A nanobody against a phage tail protein

The nanobody covered a largely helical surface of a phage tail protein from Betaproteobacteria. Leucine, methionine, valine and proline side chains lay there among serines, an asparagine and a few positively charged residues. All structures and effects on binding described here were computed, and none was measured.

Target sequence: MSEPITLEKPIARGEQTIPAITLRKPDAGALRGIVLSDLLRMEAGAVADLLPRITEPPLLPHEVARMDAADLMACAVEISNFLLPRSLKPAG

Starting nanobody sequence: DVQLQESGGGLVQAGGSLRLSCAASGSISDFYLMGWWRQAPGKEREFVARIFNGGPTELADSVKGRFTISIDSAENTLALQMNRLKPEDTAVYYCFAYSDGEYWGQGTQVTVSS

The predicted pose of the binder on its target:
Amino acid sequence: MSEPITLEKPIARGEQTIPAITLRKPDAGALRGIVLSDLLRMEAGAVADLLPRITEPPLLPHEVARMDAADLMACAVEISNFLLPRSLKPAG
Amino acid sequence: DVQLQESGGGLVQAGGSLRLSCAASGSISDFYLMGWWRQAPGKEREFVARIFNGGPTELADSVKGRFTISIDSAENTLALQMNRLKPEDTAVYYCFAYSDGEYWGQGTQVTVSS
């Protein structure tokens, strides 16, 4: 799991809000149907397709579609970190 | 095969500035990310800065507010602007890029005198 990502725009779910999420490292099953180079290029559609499969709490596709752009970018960076070789990851 | 060549290193007094450049033999637009690592004598190499193609930049806490990373697409170079240099910044600075593999430059020495 990633460190928690505090959302710039908390996700509304009825009367509740989701103020933060964590991401788990995707396995091959979670990546099915997603072009990996699109994730590394931070292609918004690829990132959006992956997020429902790896977020905790699990986000719904329509909730991801309304995410703040800065929140989507933070997720894209974390996804890239999951895919990068160990030699290129910052410590910690 | 991709080759990376750093330049701009040298000796500078504390408080001074240097600008490092990294020239790539292939198109910079083909990399997923580029960046800089450094290694001081007797230490493990450490992350300095990176820039994701089409995405954000990230800097190590130790250099935040002092260093800036950028890409010059017209010159096909990666740059690291280093301001308010400290003796602790003394190291060999390595350019890296990632695409179909990892590519590293040979390094450029930066020495900051007190």
């Amino acid at each position: 799991m990633s460190e928690p990502i505090t959302l710039e725009k908390p996700i509304a779910r009825g009367e509740q809000t989701i103020p933060a999420i964590t991401l788990r490292k995707p396995d091959a099953g979670a990546l099915r149907g997603i072009v990996l180079s699109d994730l590394l290029r931070m292609e918004a559609g690829a990132v959006a397709d992956l997020l429902p499969r790896i977020t905790e709490p699990p986000l719904l596709p329509h909730e991801v579609a309304r995410m703040d752009a800065a929140d989507l970018m933070a997720c894209a960076v974390e996804i890239s970190n999951f895919l990068l070789p160990r030699s290129l990851k910052p410590a910690g | 095969d991709v080759q990376l060549q750093e330049s701009g290193g040298g000796l500078v007094q504390a408080g001074g500035s240097l600008r490092l450049s990294c020239a790539a033999s292939g198109s910079i637009s083909d990399f997923y990310l580029m960046g800089w690592w450094r290694q001081a004598p007797g230490k493990e190499r450490e992350f300095v800065a990176r820039i994701f193609n089409g995405g954000p930049t990230e800097l190590a806490d130790s250099v935040k507010g002092r260093f800036t990373i950028s890409i010059d697409s017209a010159e096909n170079t990666l740059a690291l602007q280093m301001n308010r240099l400290k003796p602790e910044d003394t190291a060999v600075y390595y350019c890296f890029a990632y695409s179909d593999g990892e590519y590293w430059g040979q390094g450029t020495q930066v020495t900051v005198s007190s």

Residues are numbered sequentially along each chain, without an antibody numbering scheme. The binder's three variable loops divided the surface: CDR1 lay near target Ser37 to Arg41, CDR2 spanned target Met42 and the helical stretch from Met73 to Asn81, and CDR3 and the framework met target Leu84 to Pro90. At each step, a script mutated the binder and the result was compared with the baseline, the best design up to that point.

1. The first step combined Asp30Arg, Asn53Ala and Glu102Ile. Asp30 had no steady contact, Asn53 grazed target Arg41, and Glu102 in CDR3 lay against target Pro85 and Leu88 while hydrogen bonding to Ser87. The combination was computed to be favorable and became the baseline. Ile102 gave up the hydrogen bond but kept both nonpolar contacts, which plausibly suited a hydrocarbon side chain better than a carboxylate. Binder Arg30 and Ser29 gained backbone hydrogen bonds to target Arg41, Ala53 remained peripheral, and binder Trp104 lost contact with target Leu88. No single mutation could be credited.

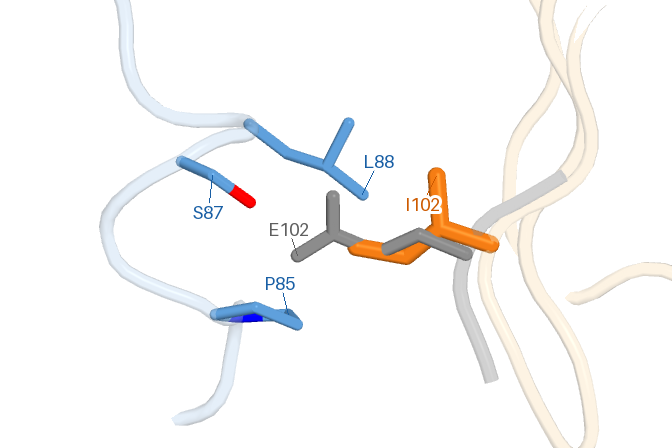
Glu102Ile beside target Pro85, Ser87 and Leu88, with the old side chain gray, the new one orange and target residues blue. Throughout, dashed lines are the polar contacts of just the one model drawn; the description keeps to bonds found in a majority of the models.

2. Leu33Val shortened a CDR1 side chain resting on target Leu84, while Gly54Ala added a methyl group where CDR2 skimmed target Arg41, Met42 and Met73. This pair was computed to be favorable and was carried forward. Ala54 settled against Met42, Val33 only brushed Leu84, and binder Trp104 regained target Leu88. The methyl group may have helped by covering part of the nonpolar methionine.

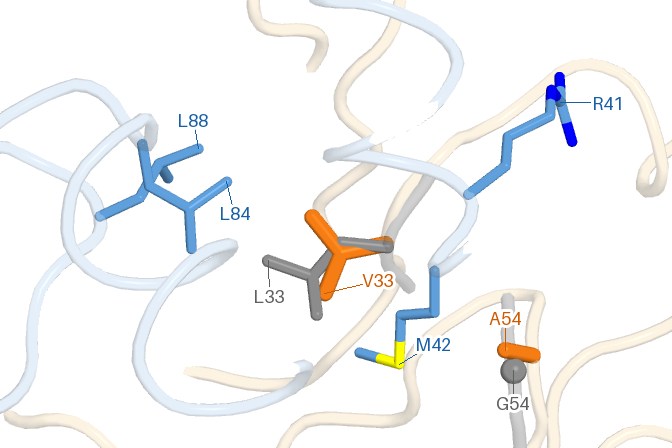
Gly54Ala and Leu33Val with target Arg41, Met42, Leu84 and Leu88.

3. Glu58Thr replaced a CDR2 residue at the fringe of target Val77, and Phe96Tyr added a hydroxyl to a CDR3 ring lying on target Leu88. The computed effect was favorable, and both mutations joined the baseline. Tyr96 preserved the leucine contact, whereas Thr58 had no steady partner. The contacts did not explain the gain.

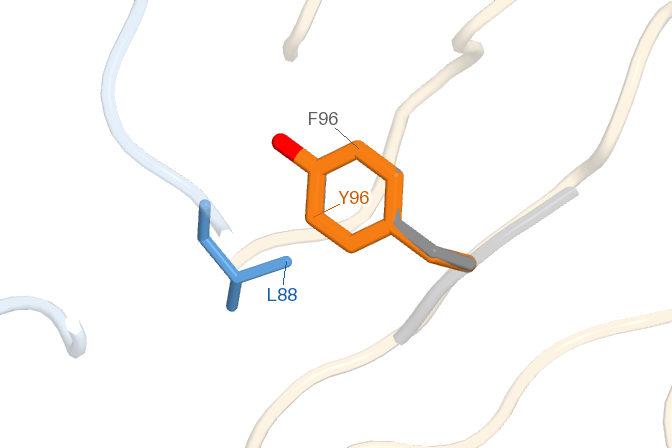
Phe96Tyr next to target Leu88.

4. Ser29Ala, Tyr32Lys and Ile102Leu were introduced together. Ser29 by then only grazed target Arg41, Tyr32 covered target Ser37, Leu40 and Arg41, and Ile102 met target Pro85 and Leu88. The step was computed to be strongly unfavorable. The variant could not be placed reliably on the target. Exchanging a broad ring for a positive charge beside Arg41 was one plausible cause.

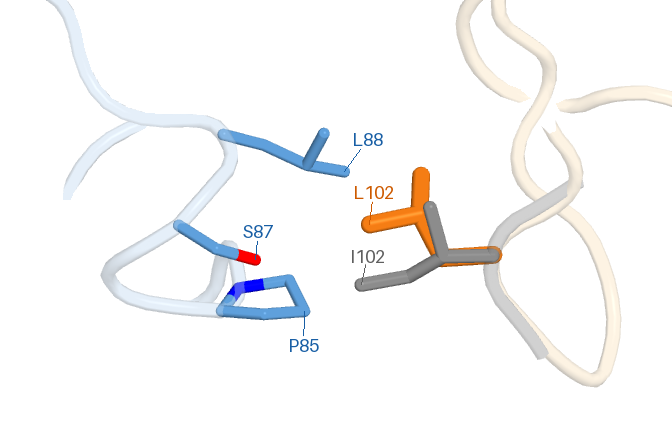
Ile102Leu, overlaid on the earlier design's pose, with target Pro85, Ser87 and Leu88.

5. Ala54Ser altered the contact with target Met42, while Tyr96His and Tyr98Met changed two rings that lay against target Leu88, the second also reaching Leu84 and Pro85. Together they were computed to be very unfavorable, and no dependable binding mode emerged. Greater polarity at 54 and 96, and a flexible chain at 98, may have covered these nonpolar residues less well.

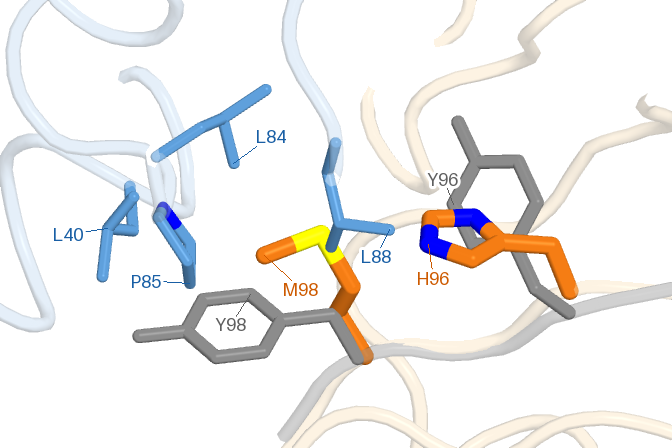
Tyr98Met and Tyr96His, superposed on the earlier pose, with target Leu40, Leu84, Pro85 and Leu88.

6. Arg30Ser changed the residue with a backbone hydrogen bond to target Arg41, and Ala54Gly removed the methyl group against target Met42. The result was computed to be unfavorable. Ser30 retained the bond, which evidently did not require arginine, but Gly54 only skimmed Arg41, Met42 and Met73. This agreed with step 2 in suggesting a useful methyl group, though neither step isolated it.

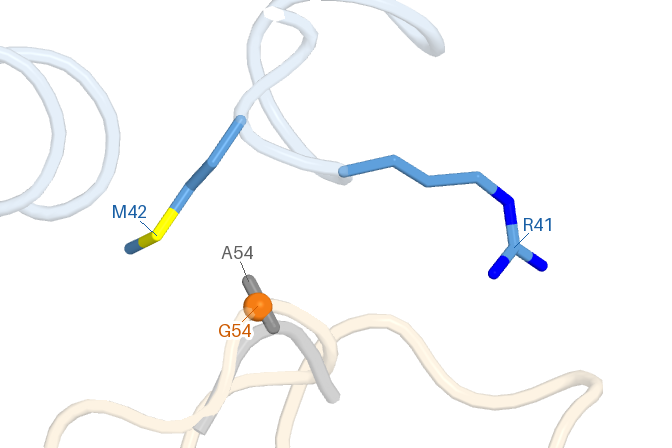
Ala54Gly near target Arg41 and Met42.

7. Phe52Trp and Ala54Tyr enlarged two CDR2 residues that shared target Met42, with Phe52 also touching Ser80 and Leu84. The pair was computed to be strongly unfavorable. Trp52 kept those partners and added target Leu40, but Tyr54 left Met42 for Arg41, and binder Pro56 lost target Met73. The extra bulk probably disturbed the seating of the loop.

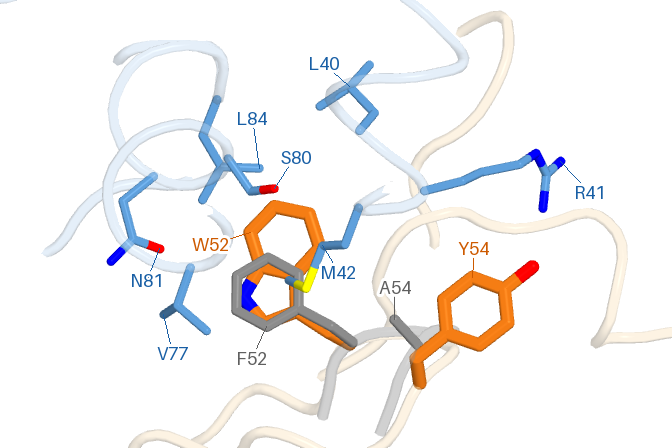
Phe52Trp and Ala54Tyr among target Leu40, Arg41, Met42, Val77, Ser80, Asn81 and Leu84.

8. In CDR1, Tyr32Leu replaced the ring over target Ser37, Leu40 and Arg41, and Val33Glu changed a residue in faint contact with target Leu84. The computed effect was severely unfavorable, leaving the arrangement of the complex uncertain. Leucine lacks a flat face, and a carboxylate beside Leu84 might have shed water without finding a polar partner.

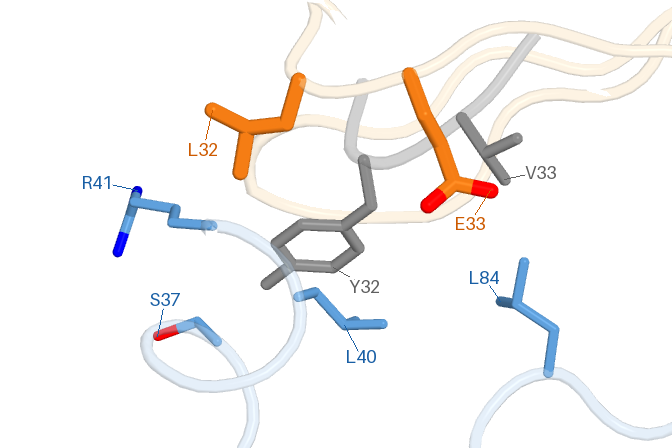
Tyr32Leu and Val33Glu with target Ser37, Leu40, Arg41 and Leu84.

9. Tyr32Arg changed the same CDR1 ring, while Tyr98Phe removed the hydroxyl from the ring against target Leu84, Pro85 and Leu88. This step was computed to be highly unfavorable and gave no trustworthy placement. As with lysine, repulsion from target Arg41 was possible, although the missing hydroxyl could also have mattered.

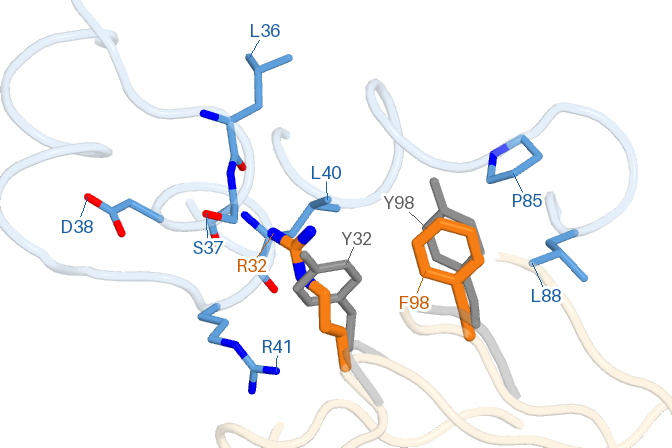
Tyr98Phe and Tyr32Arg, laid over the earlier pose, with target Leu36, Ser37, Asp38, Leu40, Arg41, Pro85 and Leu88.

10. Phe31Tyr, at the edge of target Arg41, accompanied Phe52Ile, at the contact with target Met42, Ser80 and Leu84. These mutations were computed to be strongly unfavorable. The modelled complex was unreliable, perhaps because a short, branched side chain could not span the three residues that Phe52 had bridged.

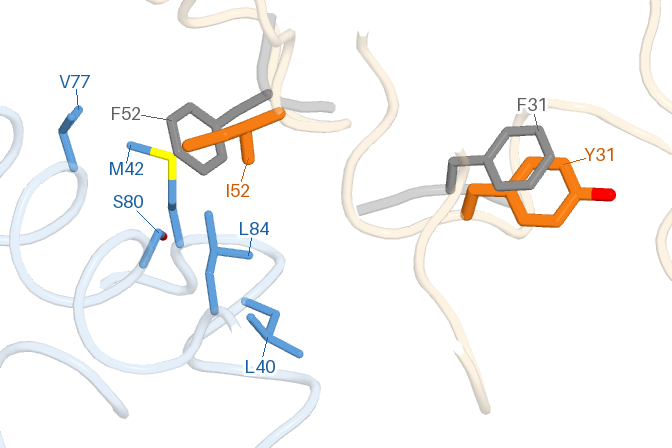
Phe52Ile and Phe31Tyr with target Leu40, Met42, Val77, Ser80 and Leu84.

11. Phe31Tyr was next paired with Phe52His, again starting from a marginal contact with target Arg41 and a ring across Met42, Ser80 and Leu84. A large unfavorable effect was computed. His52 held Met42 and hydrogen bonded to target Asn81 but lost Ser80 and Leu84, the latter now touched by binder Arg50. The new bond apparently did not compensate. Tyr31 stayed marginal, yet as part of both this step and the previous one it could not be excluded as a cause.

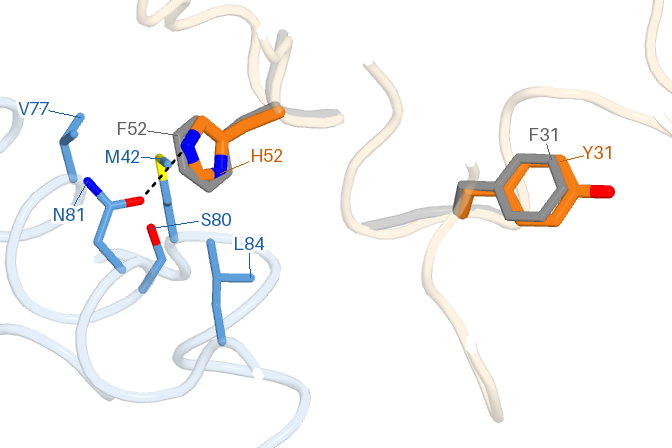
Phe52His and Phe31Tyr with target Met42, Val77, Ser80, Asn81 and Leu84.

12. Ser29Gly and Ala53Leu changed two residues bordering target Arg41, and Tyr32Trp enlarged the ring on Ser37, Leu40 and Arg41. The set was computed to be very unfavorable. Trp32 kept all three partners, Gly29 made a backbone hydrogen bond to Arg41, Leu53 had no steady contact, and binder Arg50 reached target Leu84. These contacts offered little explanation for so large a loss.

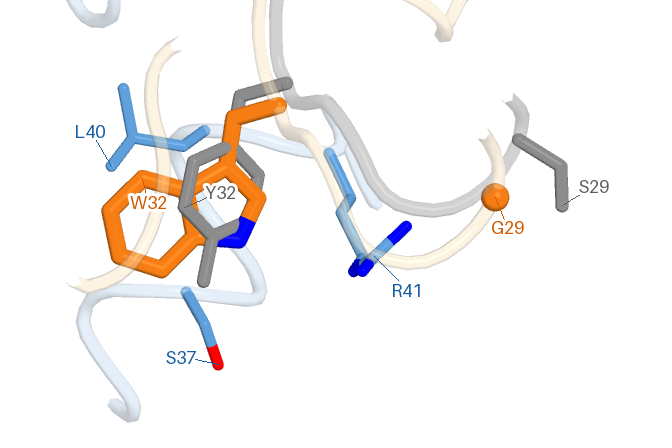
Tyr32Trp and Ser29Gly beside target Ser37, Leu40 and Arg41.

13. Ser29Gly, on the margin of target Arg41, was combined with Pro56Arg, where the proline nestled against target Met42, Met73 and Val77. The computed outcome was strongly unfavorable, with no well-defined complex. A long, charged side chain probably suited this hydrophobic patch poorly, and both mutations may have loosened their loops.

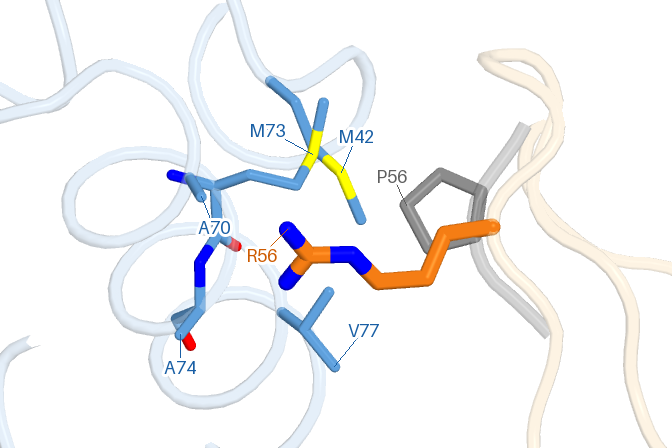
Pro56Arg, overlaid on the earlier pose, with target Met42, Ala70, Met73, Ala74 and Val77.

14. Val33Leu lengthened the side chain that brushed target Leu84, and Tyr96Trp enlarged the ring on target Leu88. The pair was computed to be about neutral, so the baseline stood. Leu33 regained Leu84 and Trp96 held Leu88. In the binder framework, Trp37 exchanged target Leu88 and Lys89 for contact with Ser87 and a hydrogen bond to its backbone, while Phe47 gained Leu88 and Trp104 lost it. The gains and losses seemed to cancel.

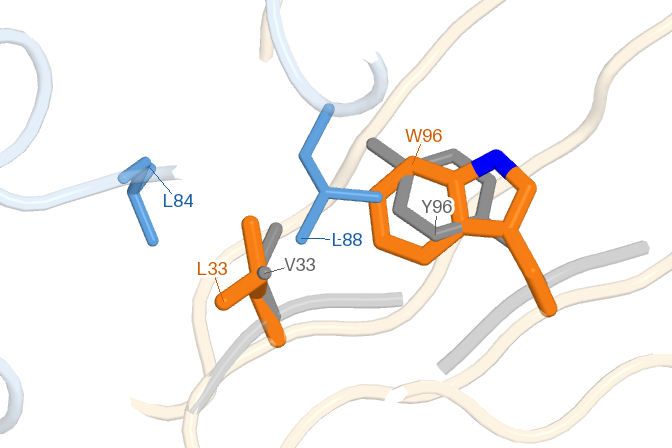
Tyr96Trp and Val33Leu with target Leu84 and Leu88.

15. Arg30Lys, at the backbone hydrogen bond to target Arg41, came with Tyr98Thr and Ile102Leu, whose original residues shared target Pro85 and Leu88. All three together were computed to be highly unfavorable, and the binder's position was unresolved. Threonine was probably too short to replace a ring that had also reached target Leu84.

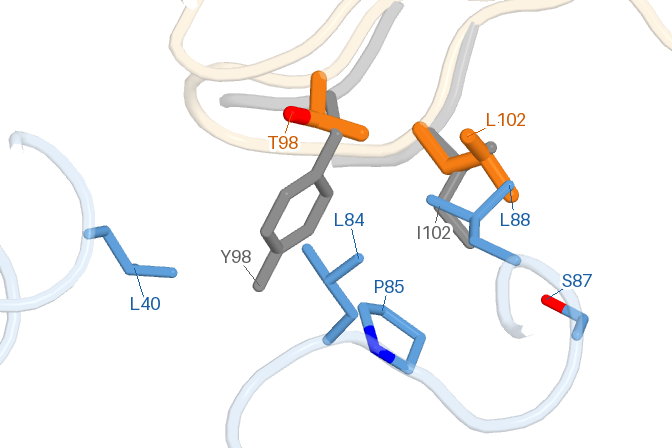
Ile102Leu and Tyr98Thr, superposed on the earlier pose, with target Leu40, Leu84, Pro85, Ser87 and Leu88.

16. Ser29Trp and Arg30Asp altered the CDR1 residues next to target Arg41, and Tyr98Met replaced the ring on target Leu84, Pro85 and Leu88. The variant was computed to be severely unfavorable and lacked a credible binding mode. Asp30 had been compatible with the starting complex, which pointed toward the bulk at 29 or the loss of Tyr98.

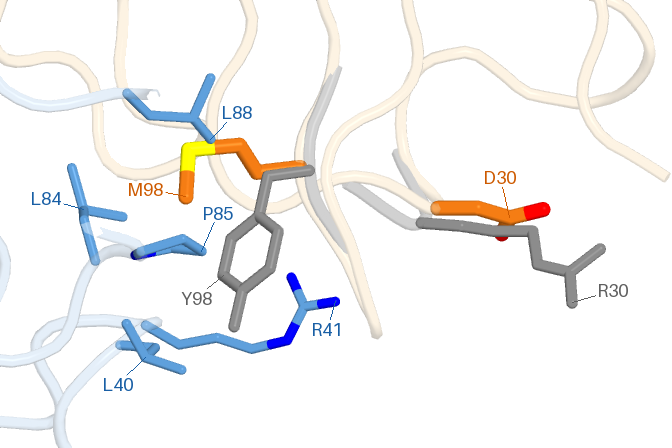
Tyr98Met and Arg30Asp, laid over the earlier pose, with target Leu40, Arg41, Leu84, Pro85 and Leu88.

17. Tyr32His, Pro56Asn and Tyr96Pro changed the contacts with target Ser37, Leu40 and Arg41, with Met42, Met73 and Val77, and with Leu88, respectively. Their computed effect was strongly unfavorable. No reliable complex was obtained, possibly because nonpolar surface was removed from all three loops at once.

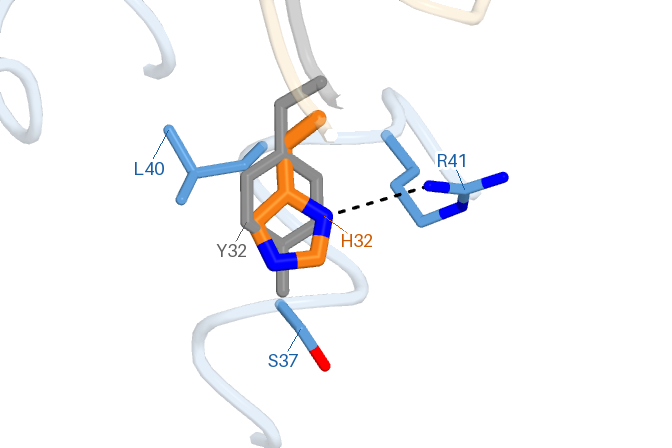
Tyr32His near target Ser37, Leu40 and Arg41.

18. Ser29Asn, Phe52Leu and Ile102Leu replaced residues that respectively grazed target Arg41, bridged Met42, Ser80 and Leu84, and rested on Pro85 and Leu88. This combination was computed to be very unfavorable, and its placement remained doubtful. Leucine may have lacked the shape of Phe52. Ile102Leu had also appeared in steps 4 and 15, so its different branching might have contributed.

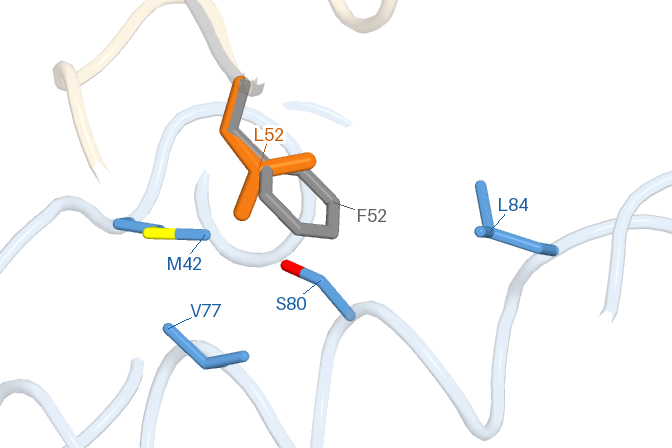
Phe52Leu, overlaid on the earlier pose, with target Met42, Val77, Ser80 and Leu84.

The best design was the baseline from step 3, carrying Asp30Arg, Leu33Val, Asn53Ala, Gly54Ala, Glu58Thr, Phe96Tyr and Glu102Ile. It was computed to be far more favorable than the start, and its interface was predicted with confidence.

Final nanobody sequence: DVQLQESGGGLVQAGGSLRLSCAASGSISRFYVMGWWRQAPGKEREFVARIFAAGPTTLADSVKGRFTISIDSAENTLALQMNRLKPEDTAVYYCYAYSDGIYWGQGTQVTVSS

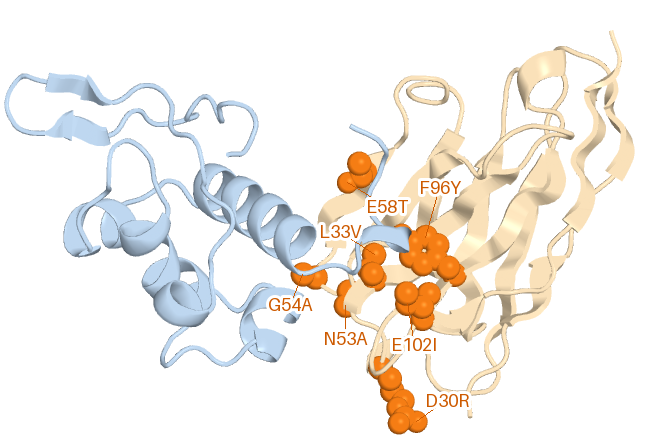
The final complex, with the target pale blue, the binder pale orange and side chains differing from the start as orange spheres.

The predictions favored close, mostly nonpolar coverage of three regions, although no mutation was tested alone. Over target Ser37, Leu40 and Arg41, they favored binder Tyr32, supported by a backbone hydrogen bond from position 30. Around target Met42, they favored Phe52 reaching toward Ser80 and Leu84, a small Ala54, and Pro56 against Met73 and Val77, with binder Arg50 hydrogen bonding to target Asn81 nearby. Around target Pro85 and Leu88, they favored Tyr98, a hydrophobic Ile102 and a large aromatic residue at 96, either tyrosine or tryptophan. Framework Trp37, Phe47 and Trp104 completed the cover of target Leu88 to Pro90.

Every variant that replaced binder Tyr32, Phe52, Pro56 or Tyr98 was computed to be much less favorable, even when the substitute was chemically similar. The predictions therefore favored preserving those four residues and avoiding added bulk in CDR2, positive charge at 32, and charged or polar substitutes against the target's nonpolar patches.